# Changes to a nanobody at its interface with HypA

The target was the hydrogenase maturation factor HypA from Corynebacterium.

Target sequence: MHELSLLNGVVSKVDEVAQGRSVRAVGLIVGKRSGVLVDALEASWPIAQAGTVCDGASLDIEEVEATVWCPTCDSEQEIDEYFALTCPVCGTPTADLRRGQEFSLAWIDVE

Starting nanobody, numbered sequentially along the chain: QVQLQESGGGLVQPGGSLRLSCAASGTSFRIFDMGWYRQAPGKERELVASIESIFDTTYAESVEGRFTISRDNVKNTLYLQMNSLKPEDTAMYYCRDYYYDSWGQGTQVTVSS

Co-folded model of the target and the binder:
Amino acid sequence: MHELSLLNGVVSKVDEVAQGRSVRAVGLIVGKRSGVLVDALEASWPIAQAGTVCDGASLDIEEVEATVWCPTCDSEQEIDEYFALTCPVCGTPTADLRRGQEFSLAWIDVE
Amino acid sequence: QVQLQESGGGLVQPGGSLRLSCAASGTSFRIFDMGWYRQAPGKERELVASIESIFDTTYAESVEGRFTISRDNVKNTLYLQMNSLKPEDTAMYYCRDYYYDSWGQGTQVTVSS
């Protein structure tokens, strides 16, 4: 439901770019802490694409790991998307999430 | 792989206009995010304008209202319309693709009275 609404928005934007050409594939970037479930996007895609410019198009999803900036280590660190924001090396709590919240249309293949 | 070729630079008087073009080749069926950057002598390369998430345009504060980025998705060509040019706009202008992270060779824009 949430993911279907997001995909309906993506299809609308793709229609604008395609300018009457057939769409072969759509590429999305999804952060692991975006609140968007990749499996749900994939399950919803057949419904969202049906009868649209994206009909028959594949959906390619690139997942982006969540990262935080650790001021103690002076570096960017990958973290688990489910738990509290802390540095996995030194344990310093940090709210500085640098990656992992993405949801964007990255590319479109047309004929 | 994508190859980027800029054109349209040149010498122009203050207040004049130029239109830069960037032709993308090597993958004519894929539409992706692109942008324009510039580098003046002795300065770091800076973002001028971009199209991200296919539709979202962003402009550097210094060019907003004077420059317009656009793209022809059929020709796979990125444009930068530059109006009301100022001497401080003098720089080498580069096209960048965000998918393959490729850069063009650049085109020189010189604004002098």

All structures and binding outcomes described here were predicted by computation, and none was measured.

## The CDR loops and the target's L105–V110 strand

The first variant carried I54W in CDR2, where the isoleucine lay against the target's V17, L105, A106 and I108. Predicted binding was much weaker, and the starting design was retained. No reliable complex emerged, suggesting that an indole was too bulky for the space available in this arrangement.

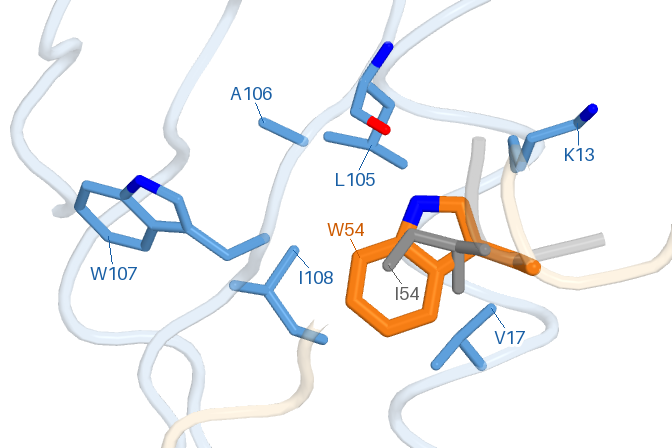
Close-up of I54W near target K13, V17 and L105–I108, with the old side chain gray, the new one orange and target residues blue. Throughout, dashed lines are the polar contacts of just the one model drawn; some don't hold up in repeat predictions, and the text doesn't count them.

F32L and D33N came together in CDR1. F32 only grazed target A106 and W107, and D33 only grazed L105 and A106. Predicted binding was stronger, making this the best design so far. L32 remained marginal, but N33 and the binder's S53 gained hydrogen bonds to the backbone of target L105. Unlike a carboxylate, an amide can donate a hydrogen bond, which may have helped, although neither change was tested alone.

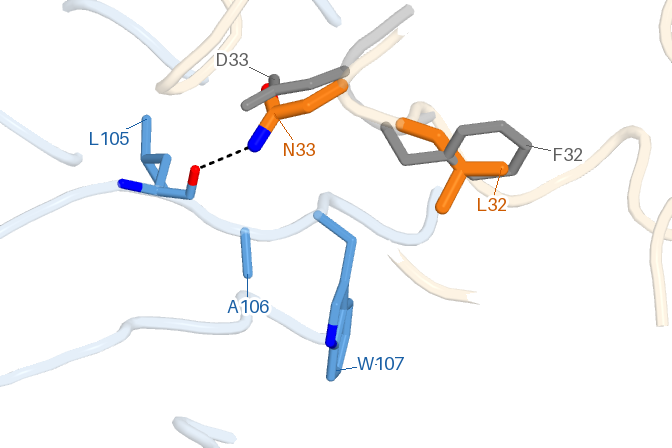
F32L and D33N beside target L105, A106 and W107.

In CDR3, Y99D replaced a tyrosine that rested on target W107. The variant had far weaker predicted binding and was discarded. It could not be placed confidently on the target, probably because a short, charged side chain was a poor substitute for a ring against tryptophan.

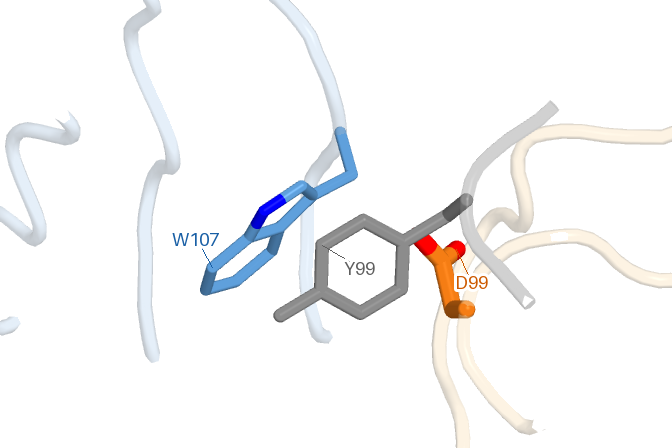
Y99D beside target W107.

R30I removed a CDR1 arginine that contacted target W107 and D109 and formed a salt bridge with the latter. Predicted binding strengthened, and the change was carried forward.

The nanobody shifted on the target. I30 settled against target V17, I108 and V110 and took over the backbone hydrogen bonding to I108 from the binder's I31, which also left V17. Binder F29 lost its backbone bond to V110 but reached W107, while S28 bonded to D109 and L32 reached V17. Fitting an aliphatic side chain between the target's helix and strand apparently outweighed the lost salt bridge.

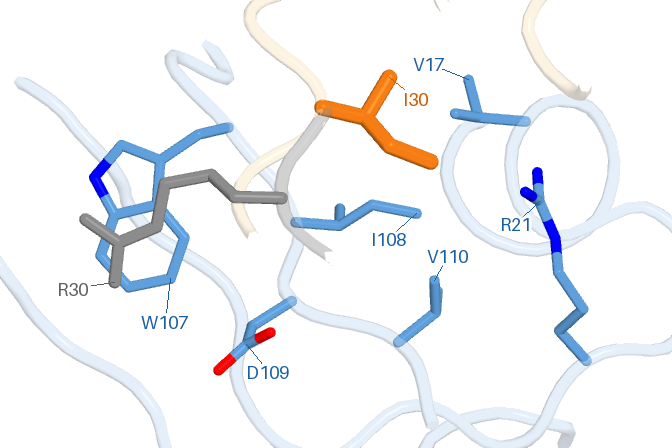
R30I with target V17, R21 and W107–V110.

## CDR2 and position 31 of CDR1

S53K lengthened a CDR2 serine that by then only brushed target L105. Predicted binding was essentially unchanged, so serine stayed. The lysine found no lasting partner, and although binder F55 gained contact with target V17, position 53 appeared to contribute little.

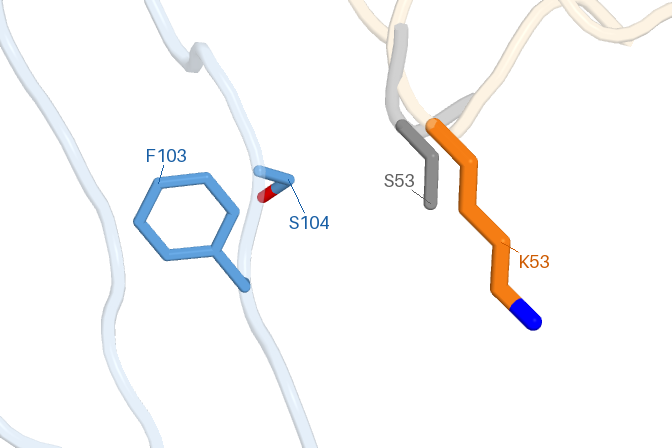
S53K near target F103 and S104.

I54W was then made in the best design so far, where the isoleucine touched only target K13. This variant was predicted to bind more strongly and became the basis for the following ones. W54 spread across target V10, K13, F103, S104 and L105 and hydrogen-bonded to the F103 backbone. The same change had been very damaging in the starting design. The intervening shift had probably moved position 54 from a confined site to one with room for a large ring.

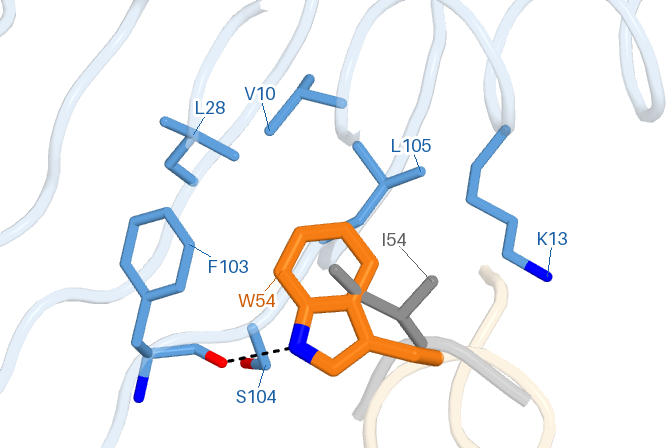
I54W with target V10, K13, L28 and F103–L105.

I31L altered a CDR1 residue that now had only glancing contact with target A106 and W107. It made no appreciable difference to predicted binding and was not kept. Leucine was equally peripheral, so its different branching presumably had little to act on.

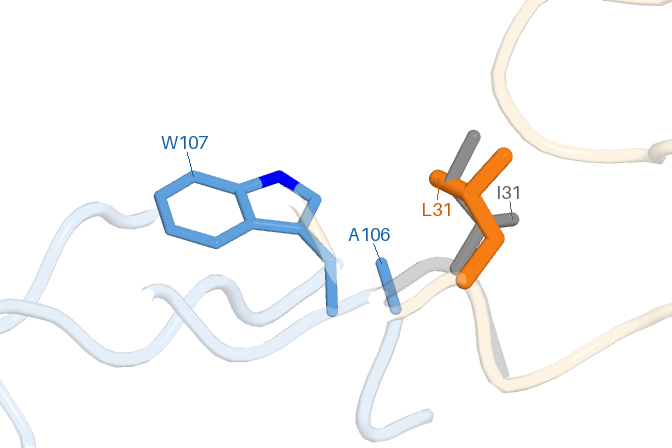
I31L beside target A106 and W107.

F55L removed a CDR2 ring lying along the target helix at K13, E16 and V17. Predicted binding held steady, and phenylalanine was retained. Leucine reached only K13, implying that the ring's other contacts added little.

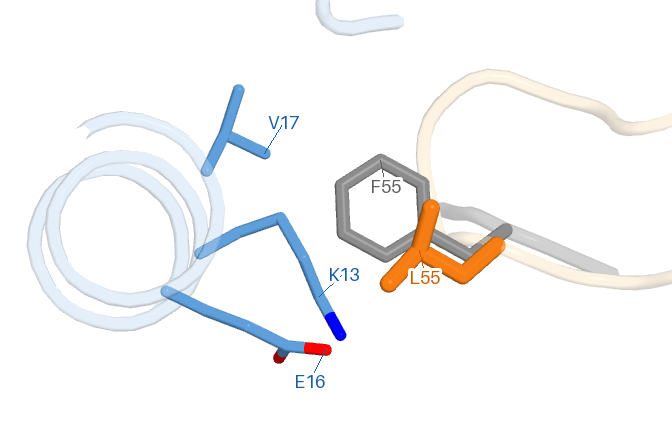
F55L with target K13, E16 and V17.

The next variant combined W54F and F55Y. W54 had covered target V10, K13 and F103–L105, with a hydrogen bond to the F103 backbone, and F55 had lain on K13, E16 and V17. Predicted binding was about the same, and neither change was adopted. F54 covered the same residues without the hydrogen bond, while Y55 made no persistent contact. Aromatic coverage at position 54 therefore seemed more important than the bond, though the paired changes could have offset each other.

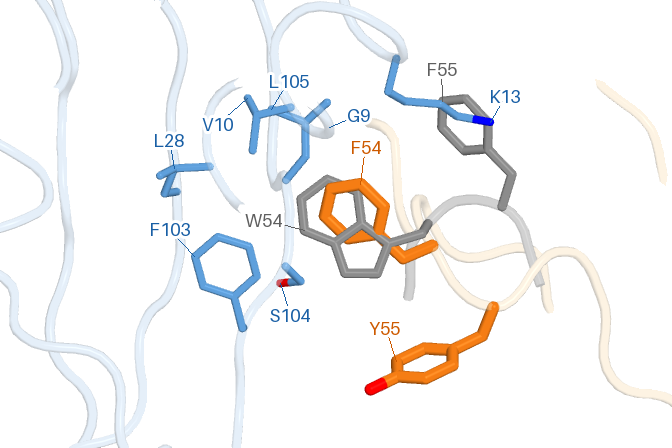
W54F and F55Y near target G9, V10, K13, L28 and F103–L105.

I31F put a ring in place of the isoleucine that skimmed target A106 and W107. Predicted binding stayed level, leaving the best design so far in place. F31 was just as marginal. Elsewhere, binder S28 gained a hydrogen bond to target R24, and binder Y99 lost one to W107. Like the leucine variant, this suggested a tolerant position.

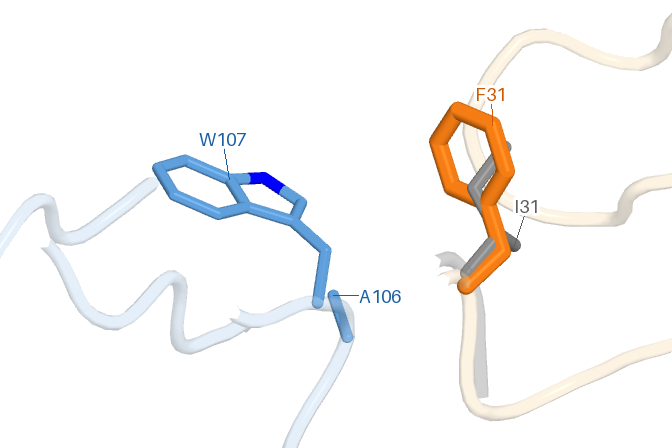
I31F beside target A106 and W107.

## CDR1 and CDR2 along the target's helix and strand

L32V and W54L reduced two binder side chains at once. L32 contacted target V17, L105, A106 and W107, with backbone hydrogen bonding to A106, while W54 spanned V10, K13 and F103–L105 and bonded to the F103 backbone. Predicted binding was weaker, and the pair was dropped. V32 lost only W107, whereas L54 retained only K13. Reduced hydrophobic coverage was the likely cause, but the cost could not be assigned to either change.

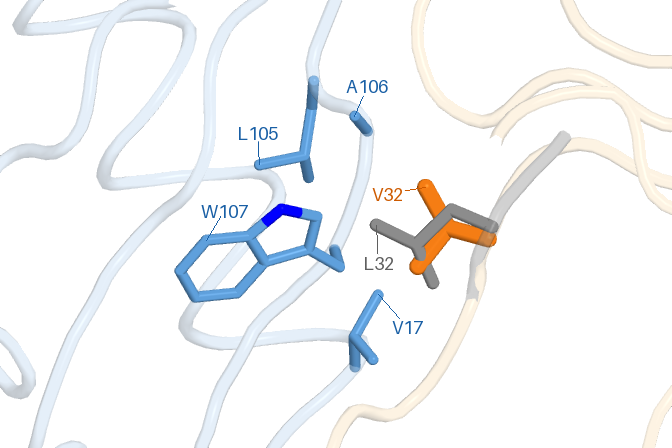
L32V with target V17 and L105–W107.

F29Y was paired with L32P. Binder F29 rested on target W107 and D109, and L32 lay between V17 and L105–W107, its backbone bonded to A106. Predicted binding became much weaker, and the variant was set aside. No dependable binding arrangement was found. Proline lacks an amide hydrogen and restricts the backbone, so it may have disrupted the pairing with A106, although an effect of Y29 could not be excluded.

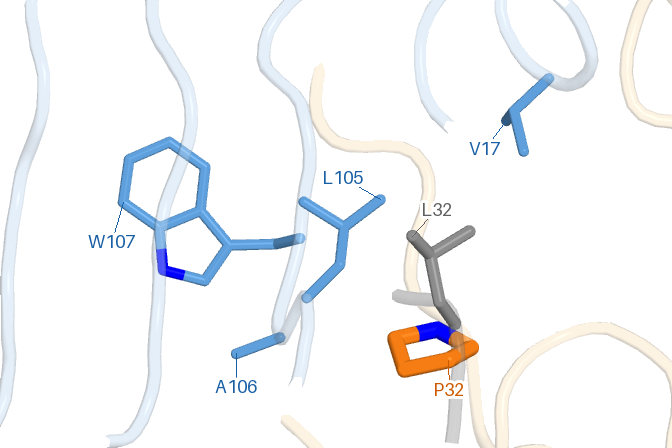
L32P with target V17 and L105–W107.

S28R replaced the CDR1 serine that hydrogen-bonded to target D109. Predicted binding was little altered, and serine remained. The arginine formed a salt bridge with D109 and a hydrogen bond to the V110 backbone, but it also pressed against the target's positively charged R24. Attraction and repulsion may have roughly cancelled.

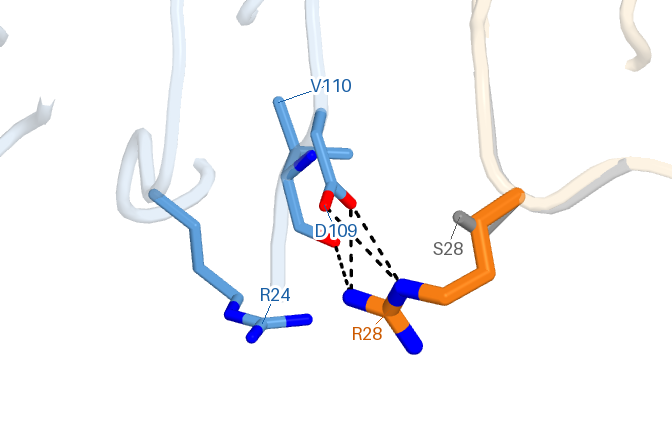
S28R with target R24, D109 and V110.

L32Y enlarged the leucine seated among target V17, L105, A106 and W107. The result was far weaker predicted binding, so leucine was kept. Y32 preserved the backbone bond to A106 and touched V17, L105 and I108, but no longer lay against A106 or W107. Binder N33 lost its bond to L105, and F55 left target E16. The ring was probably too large to fit without displacing its neighbours.

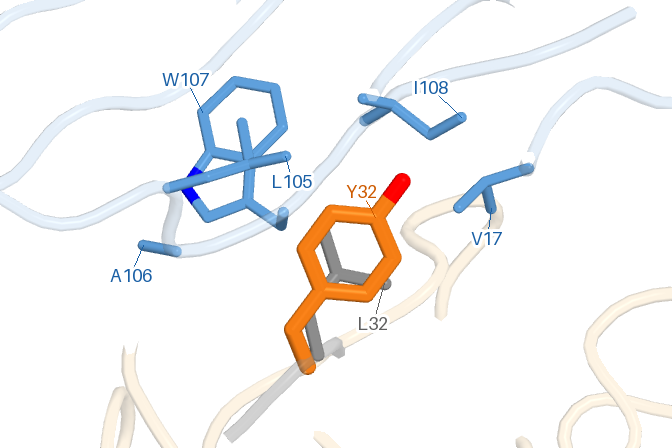
L32Y with target V17 and L105–I108.

N33F exchanged the amide that bonded to the target's L105 backbone for a nonpolar ring. Predicted binding was again much weaker, and the change went no further. F33 scarcely reached target A106, and binder Y99 lost a hydrogen bond to target E62, although S53 gained contact with S104. The exposed edge of the target strand seemed to need a compact hydrogen-bonding partner, which phenylalanine could not provide.

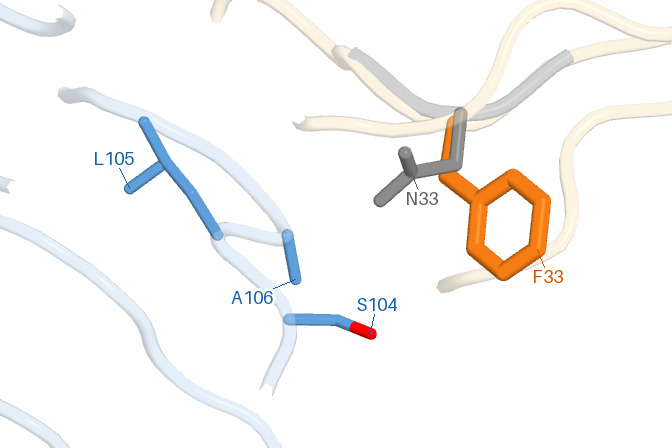
N33F beside target S104, L105 and A106.

L32G removed the side chain that bridged target V17 and L105–W107. Predicted binding weakened sharply, and the best design so far stood. The backbone bond to A106 survived, but the side-chain packing vanished. Binder I30 left V17, and N33 and W54 lost their bonds to the target backbone, while a new contact arose between framework V74 and target Q19. Together with the tyrosine variant, this suggested that leucine supplied the right volume to hold the surrounding contacts in place.

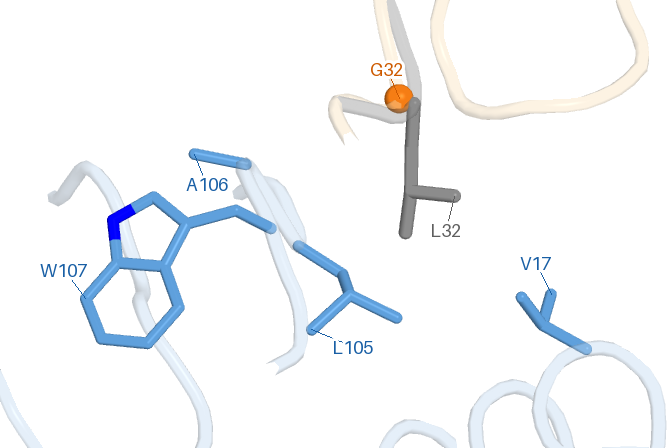
L32G with target V17 and L105–W107.

I30F enlarged the isoleucine nestled against target V17, I108 and V110, whose backbone bonded to I108. Weaker binding was predicted, and isoleucine was retained. F30 kept the backbone bond and V110, but exchanged its packing against V17 and I108 for target R21, and binder S28 lost its bond to D109. Like the original arginine, the ring seemed unable to fill the hydrophobic site that isoleucine occupied.

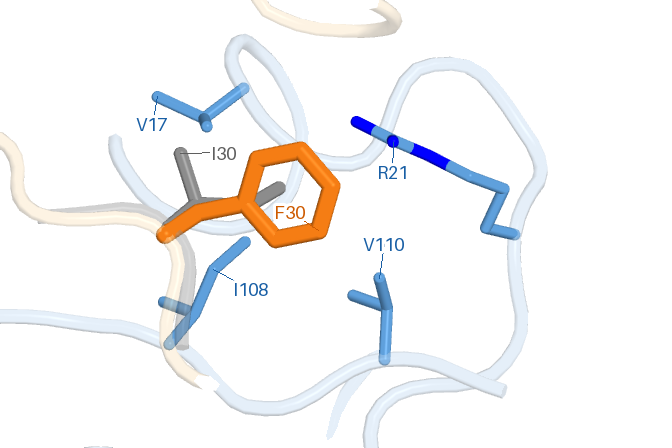
I30F with target V17, R21, I108 and V110.

## The interface as a whole

The best design overall carried R30I, F32L, D33N and I54W. Its predicted binding was much stronger than that of the starting nanobody, and its interface was modelled with confidence.

Final sequence: QVQLQESGGGLVQPGGSLRLSCAASGTSFIILNMGWYRQAPGKERELVASIESWFDTTYAESVEGRFTISRDNVKNTLYLQMNSLKPEDTAMYYCRDYYYDSWGQGTQVTVSS

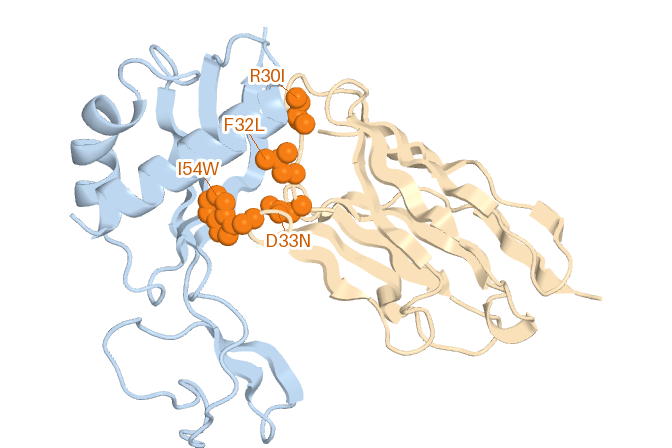
The whole final complex, with the target pale blue, the binder pale orange and side chains that differ from the start shown as orange spheres.

The predictions favored a binder that paired its CDR1 backbone with target A106 and I108 while filling the hydrophobic space between that strand and helix residue V17. This called for medium-sized aliphatic side chains, isoleucine at binder position 30 and leucine at 32, and a small hydrogen-bond donor at 33 for the L105 backbone. An aromatic residue at 54 suited the target surface formed by V10, K13 and F103–L105, but tryptophan helped only after the nanobody had shifted. Tyrosine was favored at 99, where it finally lay against target I29, A106 and W107 and hydrogen-bonded to E62 and W107.

Binder positions 28, 31, 53 and 55 tolerated the changes tried without predicted gain. The predictions argued against a ring at 30 or 33, tyrosine, glycine and probably proline at 32, aspartate at 99, and smaller side chains at 32 and 54 together.